The target is a response regulator from Alphaproteobacteria.

Target sequence: MAKILLVEDDPRIASFVTRGLKAEGHMLDIAGNGQTAMAMMRKADYPLVILDRMLPDFDGVTVCRQMRSENITARVLMLTARDA

Starting minibinder sequence: DDDDEEFTYEFTIKNPDGFEITVVVTARGDRDFDDVLVNRVFLTILLALARLLLNAPDDDDDIELTIRPL

Computed backbone of the complex, before any changes:
Amino acid sequence: MAKILLVEDDPRIASFVTRGLKAEGHMLDIAGNGQTAMAMMRKADYPLVILDRMLPDFDGVTVCRQMRSENITARVLMLTARDA
Amino acid sequence: DDDDEEFTYEFTIKNPDGFEITVVVTARGDRDFDDVLVNRVFLTILLALARLLLNAPDDDDDIELTIRPL
């Protein structure tokens, strides 16, 4: 039982992922952008952050670098969608 | 067979050391169905990776999952 942070701006994708992870017994918080994600990570420990690379405010890589500069050691699963 | 289409998606799993695993999924169906199938494959892979990352605390922490229609 782990608390996971999902950083995803599309609410349909966020809902879909949340349902799957909750069915596996995980708790999730959701952030819709990088700034909100950082604020949440400062307030709580997340062993895993699922992080969309394309966010409305930042590249997900930028969020990951900021996490490390603030000594946030959560493991990151980065999600990238390429266009057809 | 008038309305069966093949759709192919590439799922790439990469870690920072440059290892790369590619899973190619081909599905047959109409266009409306392929989005449901791709999302189910995506969720299956995502759940497996989340379980791996939570249960195997190795020092190679980050994994990138890329989805690309072909």
């Amino acid at each position: 039982m782990a608390k996971i942070l999902l950083v995803e701006d599309d609410p349909r994708i966020a809902s879909f992922v949340t349902r799957g992870l909750k069915a596996e017994g995980h708790m999730l918080d959701i952030a819709g952008n990088g700034q909100t994600a950082m604020a949440m990570m400062r307030k709580a420990d997340y062993p895993l952050v699922i992080l969309d690379r394309m966010l409305p405010d930042f590249d997900g890589v930028t969020v990951c670098r900021q996490m490390r500069s603030e000594n946030i050691t959560a493991r990151v699963l980065m999600l990238t969608a390429r266009d057809a | 067979d008038d309305d069966d289409e093949e759709f192919t998606y590439e799922f790439t799993i990469k870690n920072p050391d440059g290892f790369e695993i590619t899973v190619v999924v081909t599905a047959r169906g109409d266009r409306d169905f392929d989005d449901v199938l791709v999302n189910r494959v995506f969720l299956t892979i995502l759940l497996a990776l989340a379980r791996l990352l939570l249960n195997a605390p190795d020092d190679d922490d980050d994994i990138e999952l890329t989805i690309r229609p072909l």

All structures and effects described here come from computation, not from experiment.

What does L52M+D58N+D61E+D62E do to the starting binder?

Prediction: The modelled interaction gets much stronger. N58 gains a backbone hydrogen bond to target R75, E61 pairs backbones with target V76, and E62 keeps the salt bridge to target R68. M52 makes no lasting contact. The unchanged D59 and D60 also gain backbone bonds, suggesting a better-seated binder loop. This mutant becomes the parent sequence.

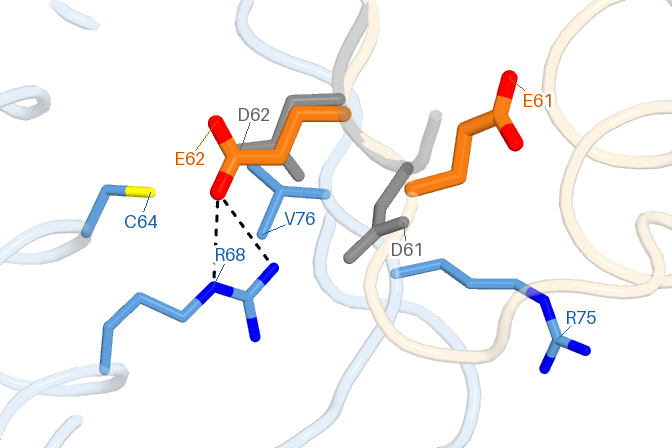
D62E and D61E near target R68, R75 and V76, with old side chains gray, new ones orange and target residues blue. Only one of the repeated predictions is pictured each time, with dashes for its possible hydrogen bonds; the discussion ignores those that don't recur across predictions.

How does the parent sequence respond to A56W+D59Y+E61M+L65S?

Prediction: Predicted affinity is far lower, and no reliable binding pose emerges. Three substitutions alter the loop that bonds to target R75 and V76. The fourth puts a small polar serine where leucine lay against target L79, possibly costing hydrophobic packing.

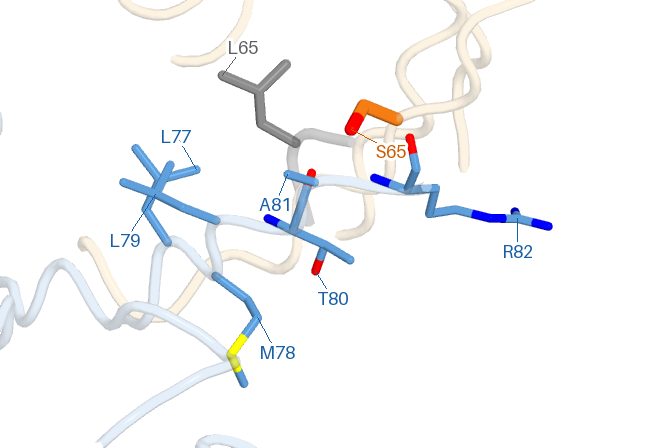
L65S overlaid on the parent sequence's pose, beside target M78, L79 and T80.

What follows from L49W+L54W+D59N+I67Q?

Prediction: The modelled interaction gets much weaker, and the binder cannot be placed with confidence. In the parent sequence, L49 meets target L77, while L54 meets target A2, P47 and L48. Tryptophans may be too bulky there, though the other substitutions could also contribute.

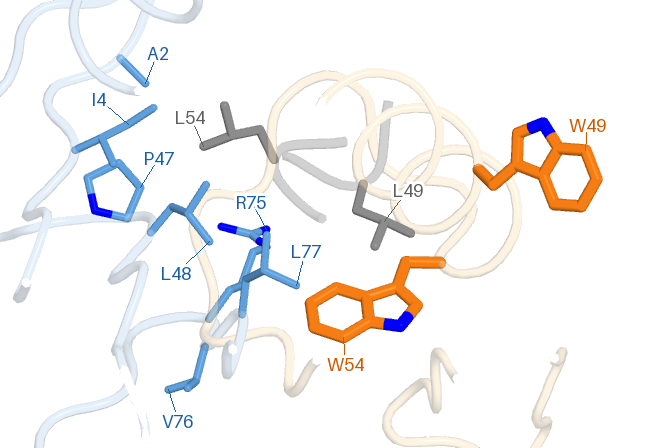
L49W and L54W overlaid on the parent sequence's pose, near target A2, P47, L48 and L77.

How does A56D+E61D+I63V+L65I fare?

Prediction: This mutant has far lower predicted affinity and no dependable pose. The original I63 and L65 pair with the target's strand and rest against its L77 and L79. Their replacements remain hydrophobic, so side-chain shape may matter, or the new aspartates may unsettle the binder loop.

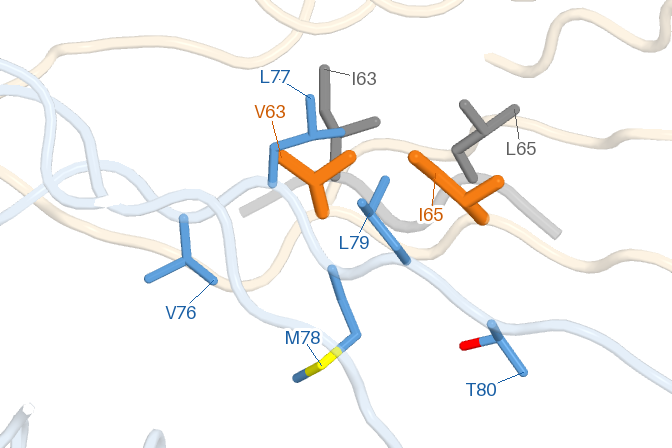
L65I and I63V overlaid on the parent sequence's pose, along target V76 to T80.

What happens with N15M+L46I+D59P+D60N?

Prediction: Predicted affinity is higher. P59 keeps the backbone bond to target R75 and now leans on target T73. N60 adds hydrogen bonds to target R68 and the backbone of target A74. Proline may stiffen the loop, while asparagine, unlike aspartate, has a side-chain donor. I46 still touches target V17 and L79, and M15 has no stable partner. This is the new parent sequence.

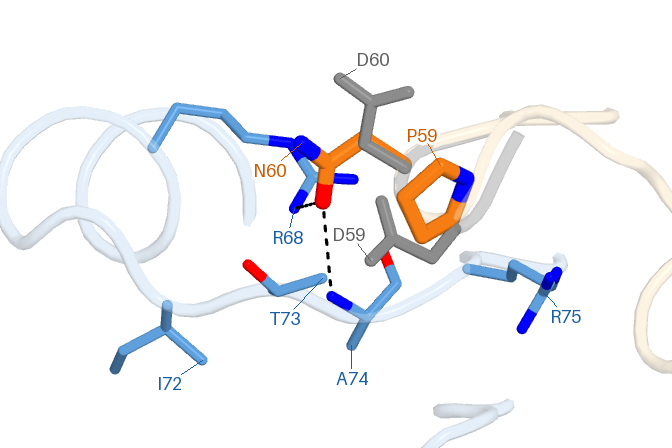
D60N and D59P beside target R68, T73, A74 and R75.

Which way does R40L+I46D+P59D+E62D move the design?

Prediction: The modelled interaction becomes much weaker, leaving the pose uncertain. I46D puts a charge where the binder's helix meets hydrophobic target V17 and L79, which is probably costly. The proline that touched target T73 goes too, so the cause is not isolated.

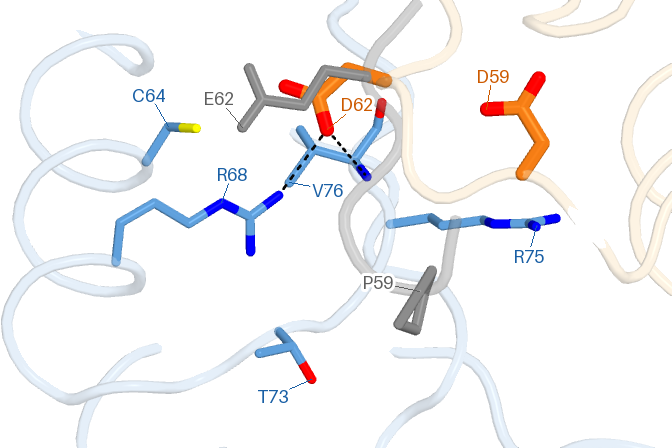
E62D and P59D with target R68, T73, R75 and V76.

What is the effect of L43S+N60F+E64F?

Prediction: Predicted affinity is lower. S43 loses leucine's contact with target F16 and G20. F60 still lies against target R68 and T73 but cannot make asparagine's side-chain hydrogen bonds. F64 gives up the salt bridge to target R53 and the hydrogen bond to target T80. Aromatic bulk apparently does not compensate.

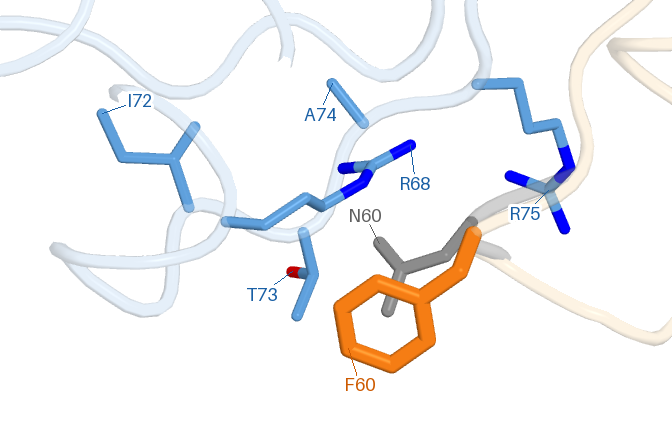
N60F beside target R68, T73 and A74.

How does A50M+N58E+I63V compare with the parent sequence?

Prediction: The modelled interaction gets weaker. M50 reaches target I4, L21, H26 and L48, while E58 and V63 keep their predecessors' contacts. However, binder I46, L47 and L54 lose target V17, G20 and L48, respectively. Methionine may gain its contacts by wedging its helical neighbours away.

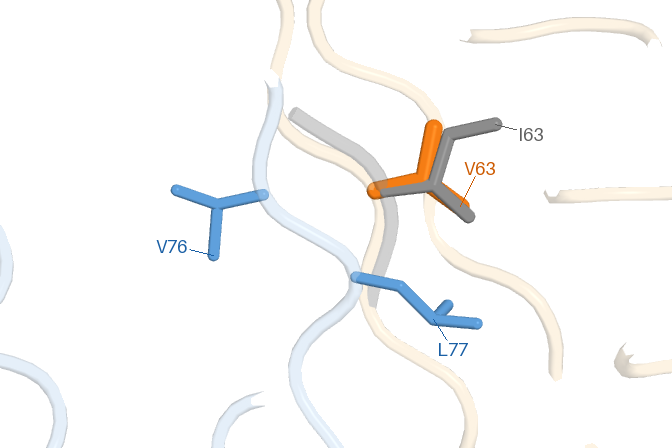
I63V next to target V76 and L77.

What comes of R51E+L53I+E61N+T66E?

Prediction: Much lower predicted affinity results. Reversing the charge at binder position 51 removes the salt bridge to target E24, and I53 no longer reaches target L77. Binder P59 and N60 lose backbone bonds as well. A new salt bridge from E66 to target R82 seems insufficient to offset these losses.

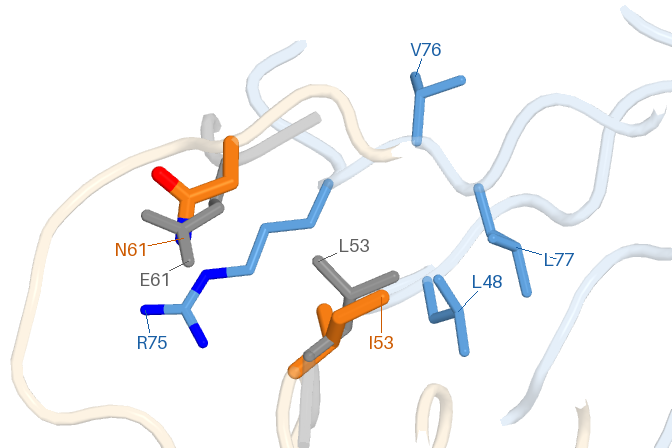
L53I and E61N near target L48, R75, V76 and L77.

Where does N39A+F42W+A56L take the binder?

Prediction: The modelled interaction gets stronger. F42 only grazed target F16 and L79, whereas W42 rests against both and against target I13 and V17. A39 and L56 preserve the earlier contacts. The larger ring plausibly fills this hydrophobic patch better, although it is not tested alone. All three substitutions enter the parent sequence.

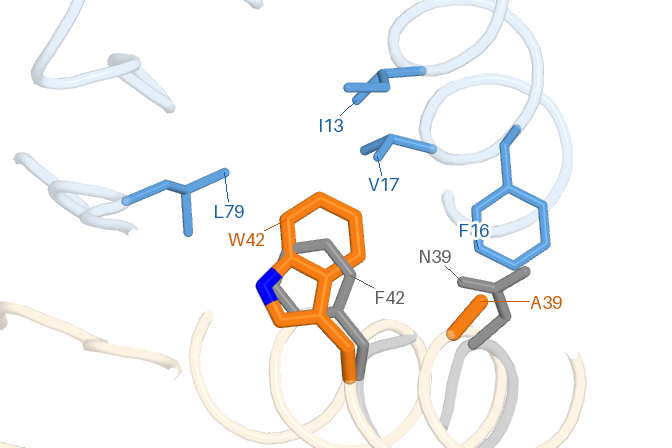
F42W and N39A with target I13, F16, V17 and L79.

What does L47K+A48E+E64T do?

Prediction: Predicted affinity is essentially unchanged. K47 loses contact with target L21 but takes over binder R51's salt bridge to target E24. T64 loses the links to target R53 and T80, while binder T66 picks up a hydrogen bond to the latter. E48 has no lasting contact. These exchanges may roughly cancel, and the parent sequence is retained.

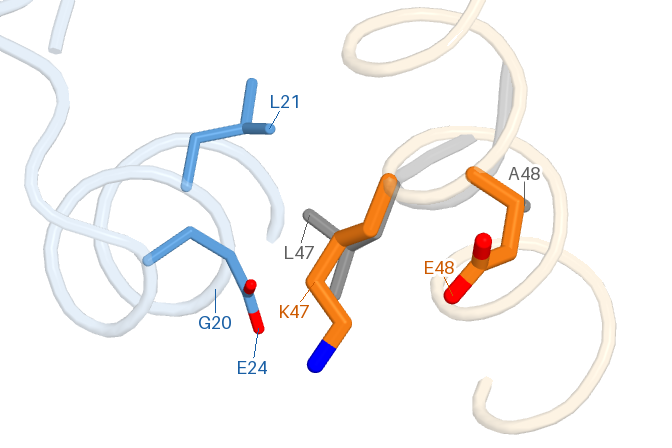
L47K and A48E with target G20, L21 and E24.

How does L49A+R51G+L65I+I67F turn out?

Prediction: The modelled interaction is much weaker. G51 cannot bridge to target E24, and glycine tends to destabilize helices. F67 loses target A81, and binder W42 loses target F16 and V17. Although I65 adds contact with target L77, the overall fit appears looser.

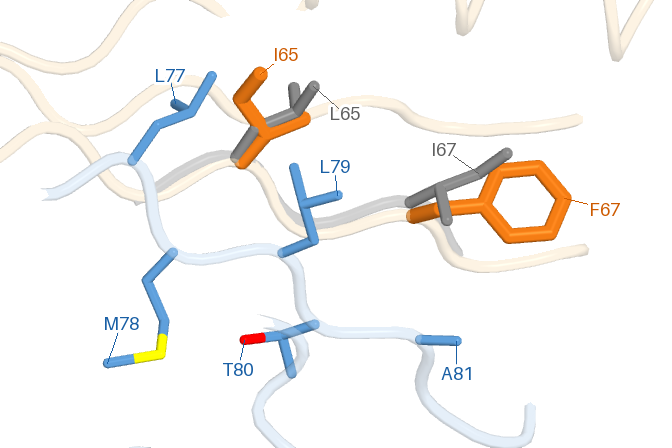
L65I and I67F along target L77 to A81.

What if L56A+P59D+E61D+E62D restores the starting residues at these positions?

Prediction: Predicted affinity is lower. D59 gains a salt bridge to target R75 but lacks proline's backbone bond to target A74. Binder N60 also loses hydrogen bonds to target R68 and A74, while the other substituted positions keep their contacts. Loop geometry may count for more than an extra charge pair.

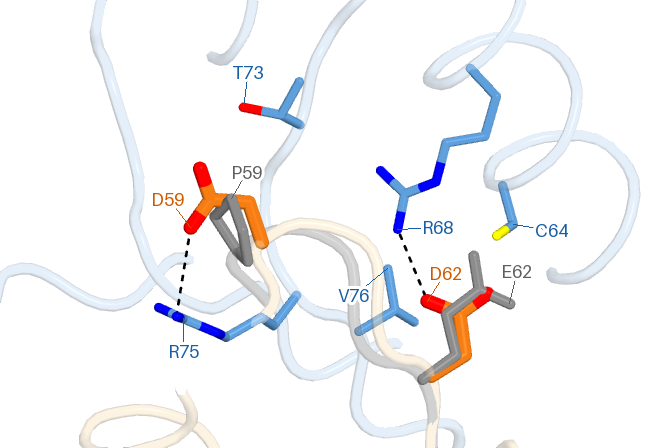
P59D and E62D near target R68, T73, R75 and V76.

What is the outcome of A39E+L49V+I67L?

Prediction: The modelled interaction gets far weaker. E39 forms a salt bridge with target R12, and V49 still meets target L77. Yet L67 loses target A81, and binder W42 loses target I13 and V17. Disturbed hydrophobic packing probably outweighs the new polar contact.

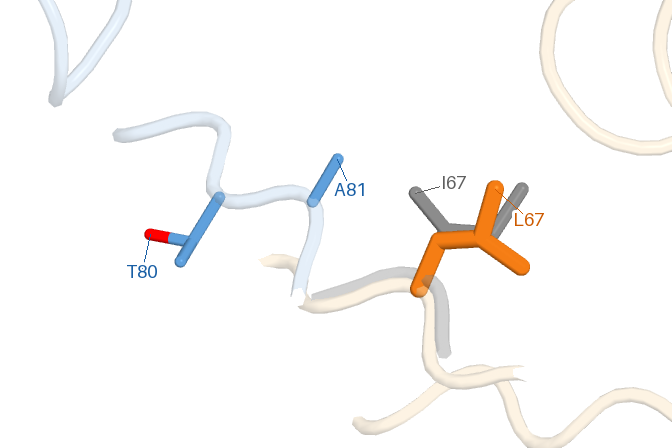
I67L beside target T80 and A81.

How does the binder respond to L47M+L53F+L65A?

Prediction: Its predicted affinity is much lower, with no trustworthy pose to explain why. Phenylalanine may crowd the space that L53 occupied among target L48, R75 and L77, while A65 may leave a gap over target L79.

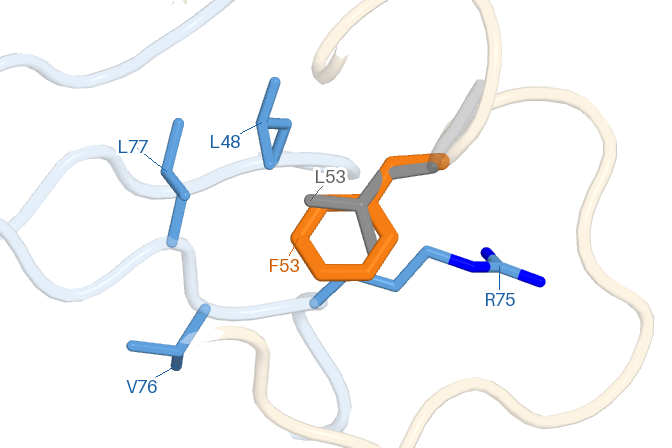
L53F with target L48, R75, V76 and L77.

What results from R40L+W42D+L47S+E61D?

Prediction: The modelled interaction becomes far weaker. D42 keeps none of tryptophan's contacts, and S47 only brushes target L21 and E24. L40 has no stable partner, while D61 retains its backbone pairing. Small polar residues appear poorly suited to covering this largely hydrophobic surface.

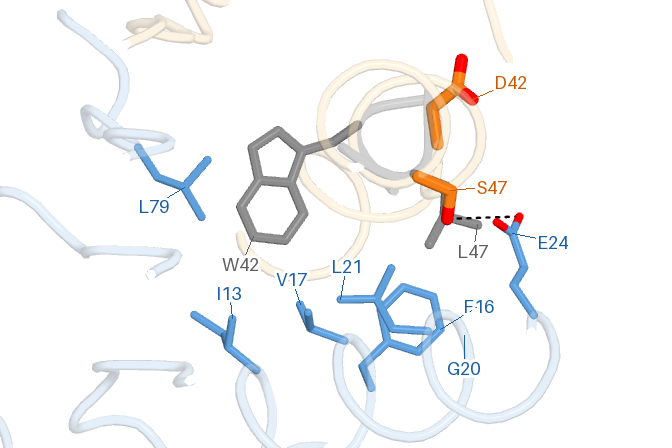
L47S and W42D near target I13, F16, V17, L21, E24 and L79.

The best design combines L52M+D58N+D61E+D62E, N15M+L46I+D59P+D60N and N39A+F42W+A56L. Its predicted affinity is far higher than the starting binder's, and its interface is modelled with confidence.

Final sequence: DDDDEEFTYEFTIKMPDGFEITVVVTARGDRDFDDVLVARVWLTIILALARMLLNLPNPNEEIELTIRPL

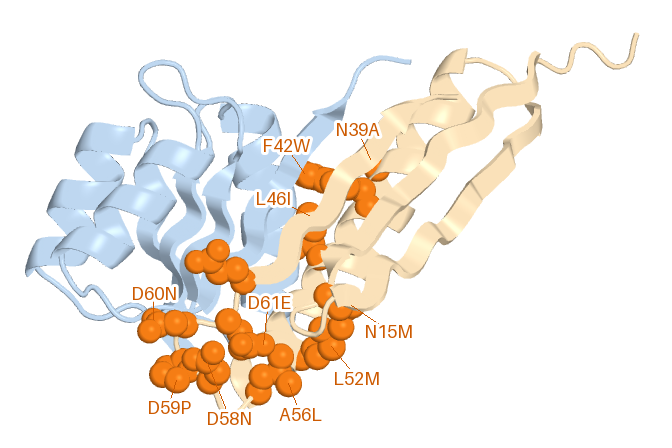
The final complex, with the target pale blue, the binder pale orange and side chains that differ from the start as orange spheres.

Because substitutions always come in groups, preferences at single positions are inferences. The predictions favor a binder helix with a closely fitted hydrophobic face: a large aromatic at 42 against target I13, F16, V17 and L79, and aliphatic residues at 43, 46, 49, 53 and 54. They also favor a positive charge facing target E24, supplied by R51 or, in one mutant, K47.

In the binder loop, they favor P59, N60, E61 and E62, which together engage target R68 and T73 to V76. The binder strand then pairs with the target's backbone through I63, L65 and I67, whose side chains cover target L77, L79 and A81. Binder position 64 appears to accept glutamate or threonine.

The predictions argue against aspartate at binder positions 42 and 46, extra bulk at 49, 50, 53 and 54, and reshaping the strand's hydrophobic side chains. They also disfavor adding a salt bridge at the expense of hydrophobic packing around W42 or the loop's hydrogen bonds.